Reading a nanobody's interface with Ala-tRNA(Pro) hydrolase through its mutations

The target is Ala-tRNA(Pro) hydrolase from Bacillaceae.

Target sequence: MKVEQEQTVYDILDQLNISYTRYEHVPVFTVEEIRNLDTFIPGEHCKNLFLRNRKGDQHFLVIVSEARYVDLKRLSQLIDSTSLSLASSDRLNKHLNVNPGAVGPLGLINDMNKHVHVVLDSDLLDKDTINFHPNVNTATINLSVRDFRRLLVWTNNPTSYVKF

Starting nanobody: QVQLQESGGGLVQPGGSLRLSCAASGFTSSILAMSWVRQAPGEGREWVSSIIVGDGETYYDDSVKGRFTIARDNVKNTLYLLMDSLKSDDTAVYYCTTVFWDERYSDYHKVWGQGTQVTVSS

A model of the two together, with the target as the first chain:
């Protein structure tokens, strides 16, 4: 099940002619844990937050630089949403088919209805390479920001670019 | 805050068994995952096993697969490590760790217990 989900990521990246480097590691759940691995992983590390509005009828995947503090009250104003909170693991599984700790934009492959709204830290667009989980938290893939943007165009979810 | 208290360590012969416990208290409803990490004298910390709170999925280091079992009691918020077929190489301080969502800071945090000593003497 999870092996097949990870392989689906690679099949799609190969279909899109996106180059990536795969790093296998112990399960990690925070950016700090990734930085403390014995294996050095180059490129930008991100916080990936799956949030919902107050009613729970809108969901957001927020992708920000690892060093950035995310003020949910300010963010709700920037994206014109009611108050934001962390979505439950059930909501995460329903919309992105991933567990907590493996949240990232590669889960958008599973969002057939394009329900999830992507909120992207615009500062990430100036970086060279970027790191995400391939829908499992035992691996990390490094890819160019240019190819990451191609992936986002391909998934075609609604996207807001935000200066945090 | 989440607070962790380990127990169940001790001295055991090779081939023996132990059950480690880790009681979690505080904001335990926000716990995402719990793990065991061990540290032998003069060595770095070594990840042993993890469990995801939501779906109960478990992970093990290859050196302990088939010998150790991680389990969690959701009602008591207690993590267990059932250790069978113990070897001298398993001698270490065993730490419980947890990752939780801290609503106060809108971020994930990791906390560590104080550790419990396991000694496998030949």
């Amino acid at each position: 099940m999870k092996v097949e989900q990870e392989q689906t990521v690679y099949d799609i990246l190969d279909q899109l002619n996106i180059s990536y480097t795969r790093y296998e590691h112990v399960p990690v759940f925070t950016v700090e844990e990734i930085r403390n691995l014995d294996t050095f992983i180059p490129g930008e590390h991100c916080k990936n937050l799956f949030l919902r509005n107050r009613k729970g009828d809108q969901h957001f995947l927020v992708i920000v630089s690892e060093a950035r503090y995310v003020d949910l009250k300010r963010l709700s104003q920037l994206i014109d949403s009611t108050s934001l909170s962390l979505a439950s693991s059930d909501r995460l599984n329903k919309h992105l088919n991933v567990n907590p700790g493996a949240v990232g934009p590669l889960g958008l492959i599973n969002d057939m209805n394009k329900h999830v709204h992507v909120v992207l830290d615009s500062d990430l667009l100036d970086k060279d390479t970027i790191n995400f989980h391939p829908n499992v938290n035992t691996a990390t893939i490094n890819l160019s920001v240019r190819d990451f943007r191609r992936l986002l165009v391909w998934t075609n979810n609604p996207t807001s670019y935000v200066k945090f | 805050q989440v607070q962790l208290q380990e127990s169940g360590g001790g001295l055991v012969q090779p081939g023996g068994s132990l059950r480690l416990s880790c009681a979690a208290s505080g904001f335990t409803s926000s716990i995402l995952a719990m793990s065991w990490v061990r540290q032998a004298p003069g060595e770095g910390r070594e990840w042993v096993s993890s469990i995801i709170v939501g779906d109960g999925e478990t992970y093990y280091d290859d050196s302990v697969k088939g010998r150790f079992t991680i389990a969690r009691d959701n009602v008591k918020n207690t993590l267990y490590l059932l250790m069978d077929s113990l070897k001298s190489d398993d001698t270490a301080v065993y730490y419980c760790t947890t990752v939780f969502w801290d609503e106060r800071y809108s971020d994930y945090h990791k906390v560590w217990g104080q550790g419990t000593q396991v000694t496998v003497s030949s």

All structures and effects described here are computed from a structural model, so they are plausible predictions that no measurement has verified.

The first step is S106A in the nanobody's CDR3 (numbering is sequential along each chain), and it ranks better than the starting design. Serine rests against the target's L72, while alanine touches both L72 and V70. These are hydrophobic neighbors, so the likely explanation is that a plain methyl group suits them better than a hydroxyl, which is costly to pull out of water without a hydrogen bond in return. S106A is kept, and this variant becomes the parent, the design on which further mutations are made.

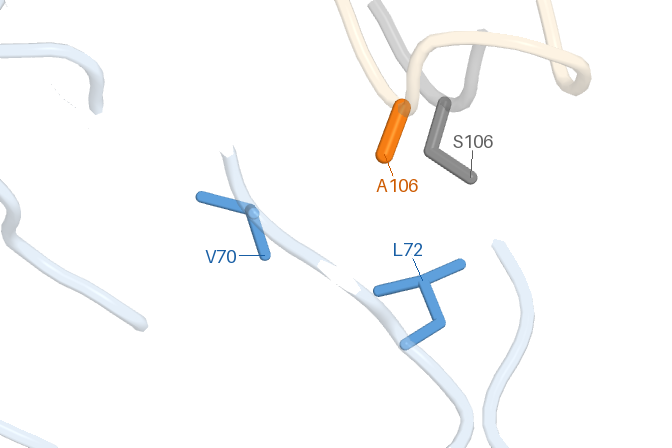
S106A beside the target's V70 and L72, with the old side chain in gray, the new one in orange and target residues in blue. The close-ups each come from a single predicted structure, whose polar contacts are dashed; the description keeps to bonds found in a majority of the models.

W101R, also in CDR3, is strongly disfavored by the calculation. In the parent, tryptophan lies against L49 and L86, both on strands of the target. With arginine, the model cannot place the nanobody reliably, so there are no new contacts to interpret. Presumably a flexible, charged side chain is a poor substitute for a broad ring covering two leucines.

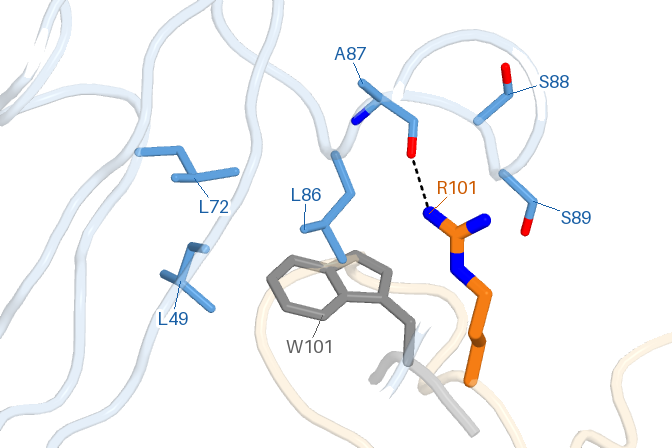
W101R with the target's L49, L72, L86, A87, S88 and S89.

A106L comes out far behind the parent. Alanine sits against the target's V70 and L72, whereas the leucine variant yields no trustworthy complex. Leucine is chemically a good match for those neighbors, which points to size as the problem: there may be room for a methyl group here but not for three more carbons. Alanine stays.

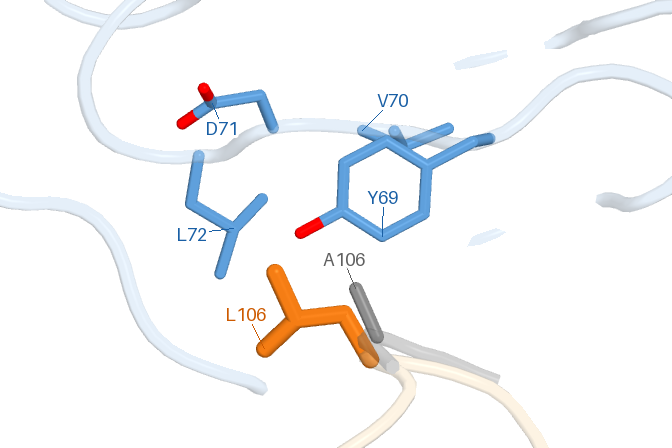
A106L with the target's Y69, V70, D71 and L72.

With W101L, the nanobody is predicted to bind much more weakly. The parent's packing on target L49 and L86 gives way to an uncertain binding arrangement. Since leucine is nonpolar, hydrophobicity alone does not seem to be enough at this position. It probably covers too little of the surface that tryptophan spans.

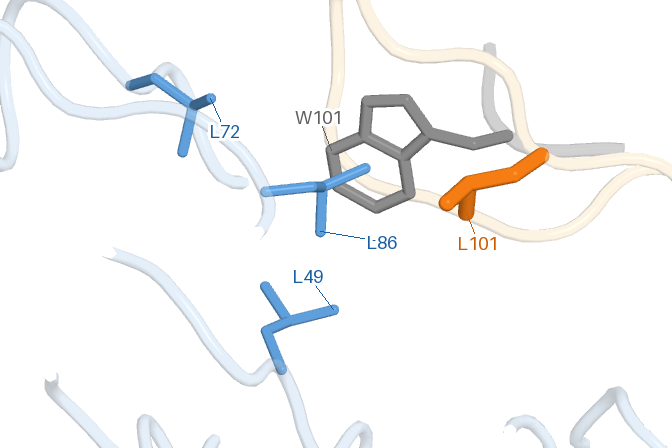
W101L with the target's L49, L72 and L86.

The next step, W101Y, ranks far worse than the parent. Tyrosine offers an aromatic ring where tryptophan meets the target's L49 and L86, yet the model settles on no dependable placement. The inference is that the size and shape of the fused indole ring matter, and that a single ring tipped with a hydroxyl does not reproduce them.

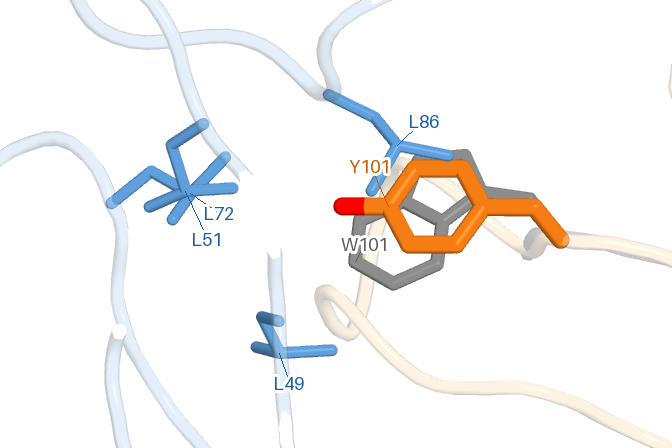
W101Y with the target's L49, L51, L72 and L86.

A106V is expected to hurt. Valine touches the same target residues as alanine, V70 and L72, so no lost partner accounts for the drop. It does branch right next to the backbone, which may crowd a tight spot or strain the loop. The series is consistent with a size limit, as valine falls behind alanine and the larger leucine falls much further. The parent still carries only S106A.

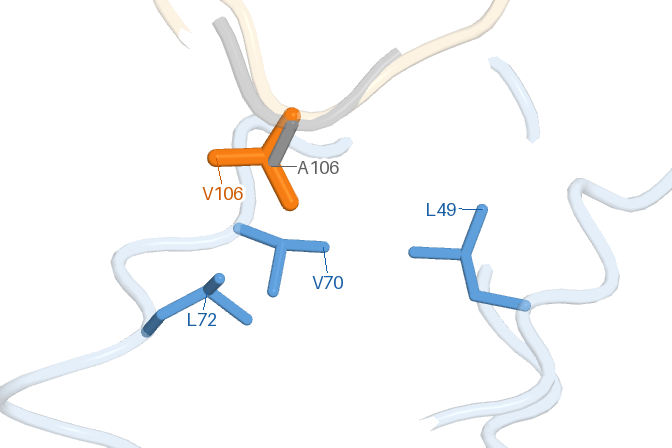
A106V with the target's L49, V70 and L72.

Y108R, in CDR3, ranks about the same as the parent. Tyrosine leans on the target's L86, while arginine instead makes a hydrogen bond to the backbone of target P100. Contacts shift elsewhere too: the nanobody's I52 picks up P100, its Y59 gains a hydrogen bond to target N99, and its D55 loses one to that same residue. These gains and losses may roughly cancel, and the mutation is not carried forward.

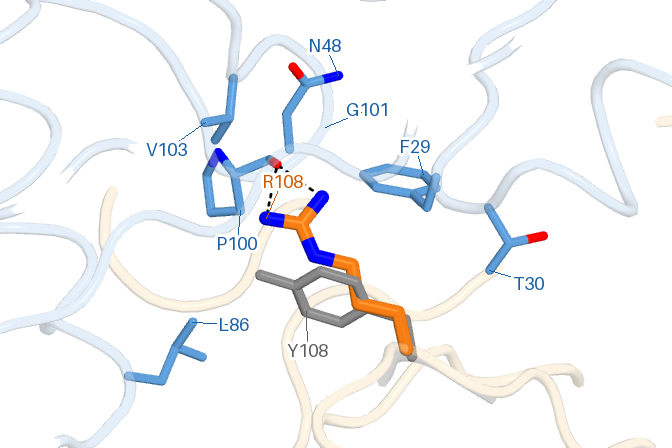
Y108R with the target's F29, T30, N48, L86, P100, G101 and V103.

At the same position, Y108P is heavily disfavored. Tyrosine's contact with target L86 is replaced by a complex too uncertain to read. Because arginine gives up that contact at no apparent cost, its loss is unlikely to be the whole explanation. Proline restricts the backbone and removes an amide hydrogen, so it may distort the CDR3 loop that also presents the nanobody's W101, A106 and D107.

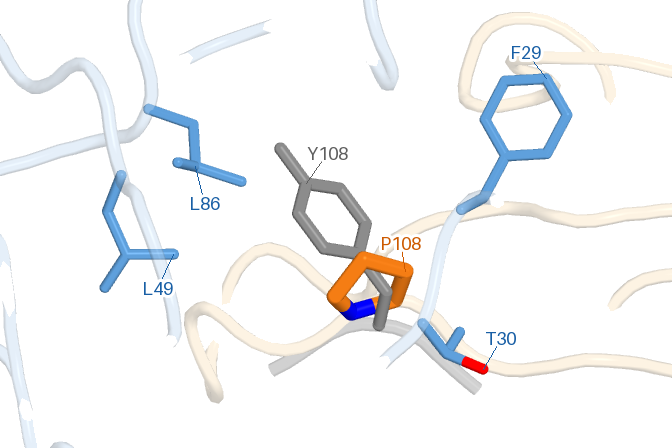
Y108P with the target's F29, T30, L49 and L86.

D55N, in CDR2, comes out ahead in the prediction. Both aspartate and asparagine form a hydrogen bond to N99 in a target loop, so the contacts alone do not explain the gain. One possibility is that a neutral amide makes this bond with a smaller penalty for shedding water than a carboxylate does. It may also ease repulsion with the nanobody's nearby E57. The parent is now D55N/S106A.

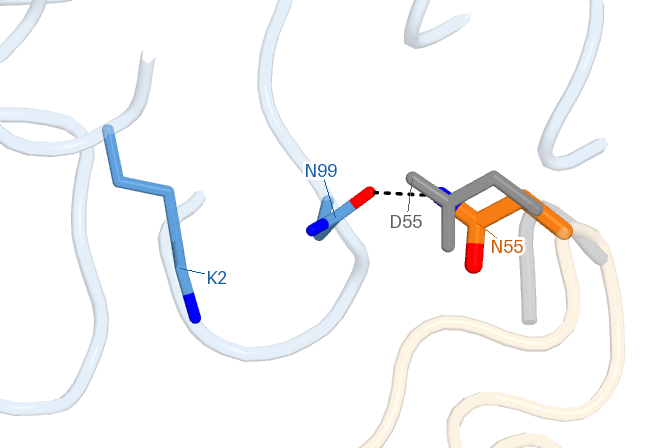
D55N with the target's K2 and N99.

On this new parent, W101S is predicted to weaken binding greatly. Tryptophan covers the target's L49 and L86, and the serine variant has no reliable docked arrangement. A small polar side chain would leave those leucines largely uncovered, which fits the view that this position needs a large, flat hydrophobic surface.

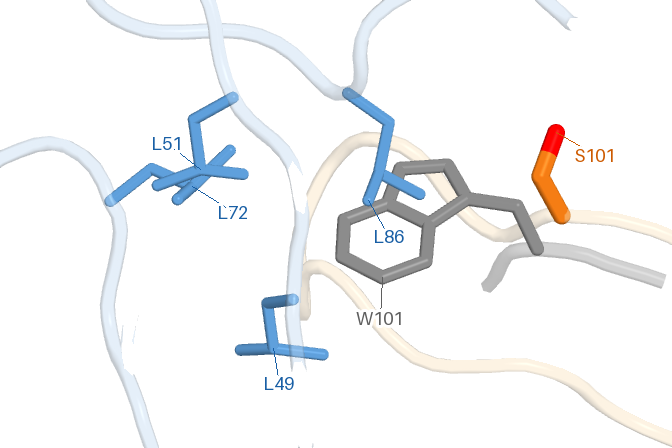
W101S with the target's L49, L51, L72 and L86.

V99P, near the beginning of CDR3, leaves the ranking essentially unchanged. Valine contacts the target's F29 and T30, and proline retains only F29. Further along the loop, the nanobody's Y105 settles against target Y69 while its Y108 comes away from target L86. This looks like a rearrangement with no net benefit, and it shows that tolerance of proline depends on the position within a loop. The parent keeps valine.

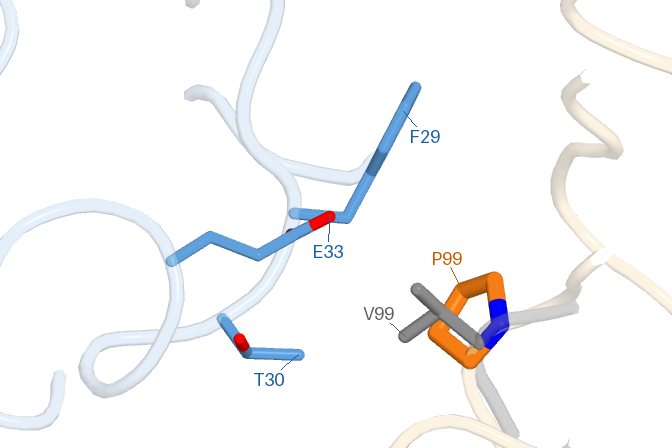
V99P with the target's F29, T30 and E33.

V99R ranks worse than the parent. Arginine preserves valine's contacts with target F29 and T30 and adds a salt bridge to E33, on a target helix. Elsewhere, the nanobody's S50 reaches F29, its I52 reaches target N99, and its R104 gains a backbone hydrogen bond with target Y69. The added contacts do not explain the decline. Partly burying a large charged group may cost more than the salt bridge returns, especially as the nanobody's K110 already pairs with E33 in the starting design.

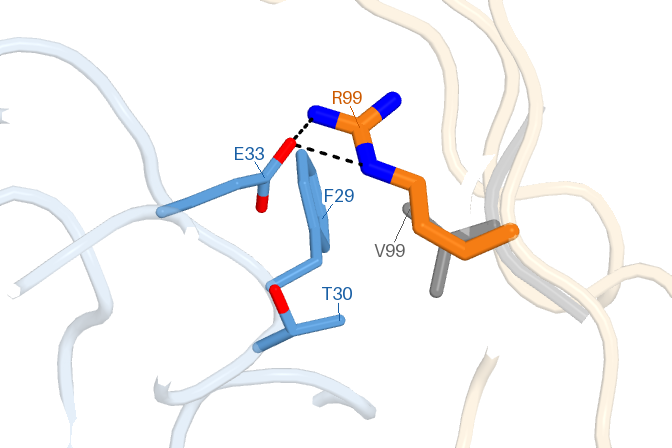
V99R with the target's F29, T30 and E33.

The CDR3 mutation Y105H comes out level with the parent. Tyrosine only grazes the target's Y69 and V70, and histidine does the same. With so little contact on either side of the swap, there is probably little to gain or lose, even though the neighboring position 106 is sensitive. Tyrosine is retained.

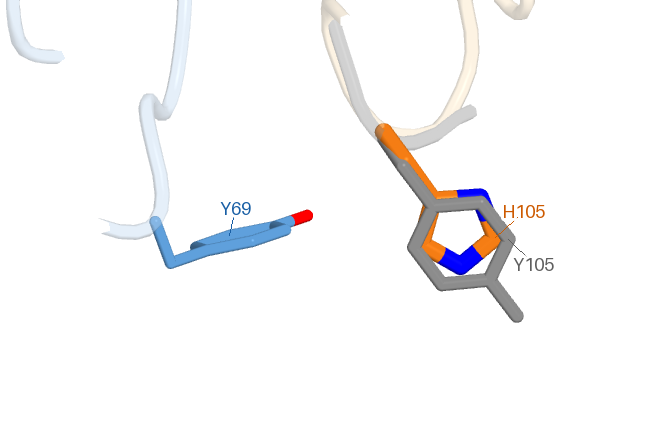
Y105H with the target's Y69.

With E57T in CDR2, the nanobody is predicted to bind more tightly. Glutamate lies against the target's K2, forms a salt bridge with it and makes a hydrogen bond to target N99. Threonine gives all of that up and merely brushes N99. Meanwhile the nanobody's I52 gains contact with N99, and its Y59 loses contact with K2. The reason is not obvious from these changes. A salt bridge to a flexible lysine near the end of the chain may be worth little, and a shorter, neutral residue may let CDR2 sit more comfortably against the N99 loop. The parent becomes D55N/E57T/S106A.

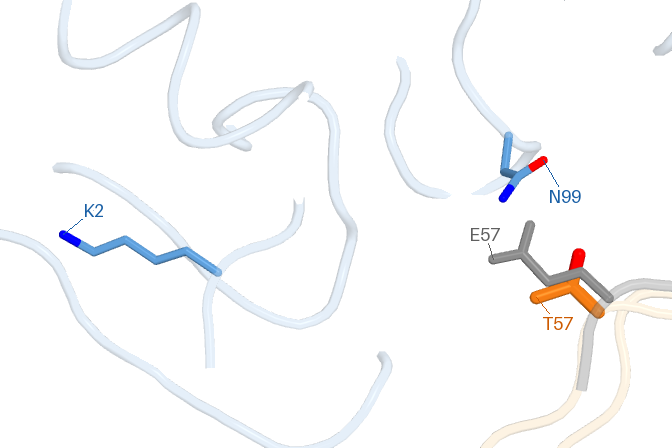
E57T with the target's K2 and N99.

D107K, in CDR3, is expected to hurt badly. Aspartate sits against K47, on a target strand, and forms a salt bridge with it. After the swap, the model finds no convincing way to dock the nanobody. Reversing the charge would both remove the attraction and bring two positive groups together, although this one mutation cannot separate those effects.

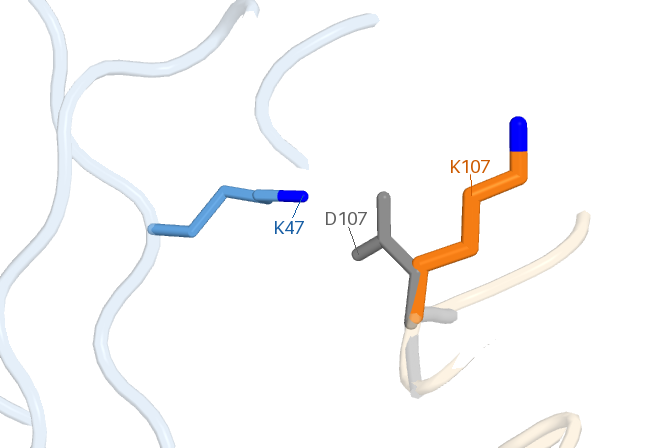
D107K with the target's K47, shown with the variant laid onto the parent's pose.

V99Q is disfavored by the calculation. Where valine touches target F29 and T30, glutamine keeps F29 and makes a hydrogen bond to target E33, while the nanobody's Y108 takes up contact with T30. As with arginine, reaching E33 does not pay off. Taken with the neutral result for proline, this suggests that a compact nonpolar residue suits the spot beside F29 better than a long polar one.

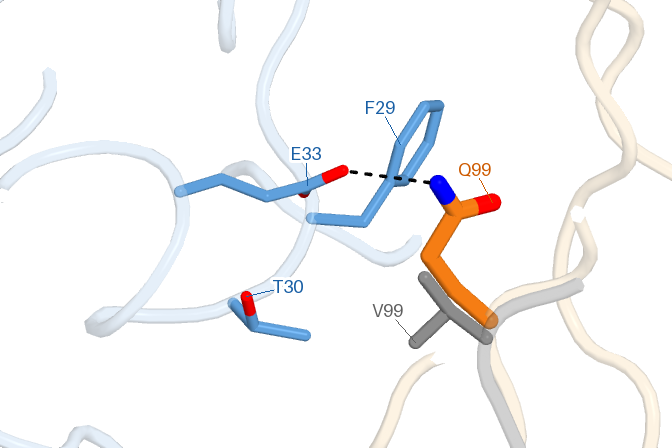
V99Q with the target's F29, T30 and E33.

W101L, now made on the D55N/E57T/S106A parent, again ranks far worse. This time there is a modelled complex to inspect, in which leucine still touches target L86 but misses L49. The nanobody's Y108 moves onto L49, its R104 makes a backbone-to-backbone hydrogen bond with target L72, and its D107 loses its close packing against target K47. The loop appears to reorganize around the smaller residue without replacing what tryptophan provides, so the parent stands.

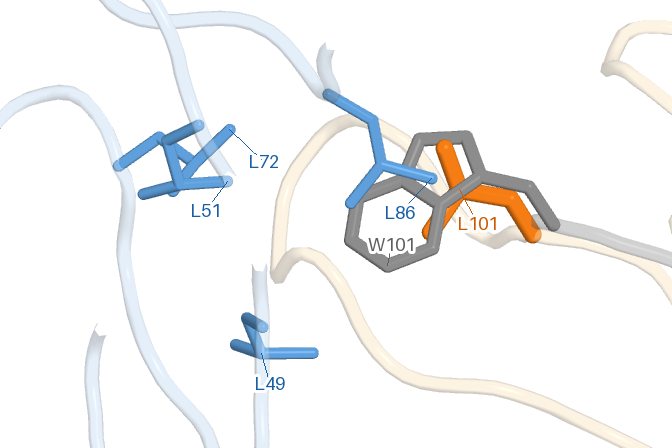
W101L with the target's L49, L51, L72 and L86.

The best design overall is D55N/E57T/S106A. It ranks far better than the starting nanobody, and its interface is predicted with confidence.

Final sequence: QVQLQESGGGLVQPGGSLRLSCAASGFTSSILAMSWVRQAPGEGREWVSSIIVGNGTTYYDDSVKGRFTIARDNVKNTLYLLMDSLKSDDTAVYYCTTVFWDERYADYHKVWGQGTQVTVSS

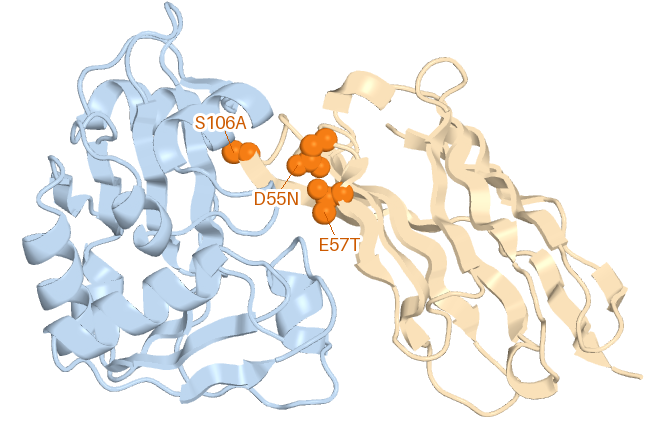
The whole final complex, with the target in pale blue, the nanobody in pale orange and the side chains changed by D55N/E57T/S106A as orange spheres.

Against this target, the predictions favor a CDR3 with tryptophan at 101 to cover the target's L49 and L86, alanine at 106 to fit against its V70 and L72, and aspartate at 107 to pair with its K47. Nanobody position 99 does best with a compact nonpolar side chain beside target F29. In CDR2, neutral polar residues at 55 and 57 are preferred over acidic ones near target N99. The final model also surrounds target F29 with the nanobody's L32, A33 and I52, places its W47 and Y59 against target P27, and pairs its K110 with target E33, but no mutation tests those nanobody positions.

The predictions argue against replacing the nanobody's W101, even with leucine or tyrosine, and against anything bulkier than alanine at 106, a positive charge at 107, proline at 108 or long polar side chains at 99. Histidine at 105, arginine at 108 and proline at 99 are tolerated without benefit. Outside the pairing with target K47, the tested positions seem to reward a side chain that fits its surroundings more than one that adds a salt bridge or hydrogen bond.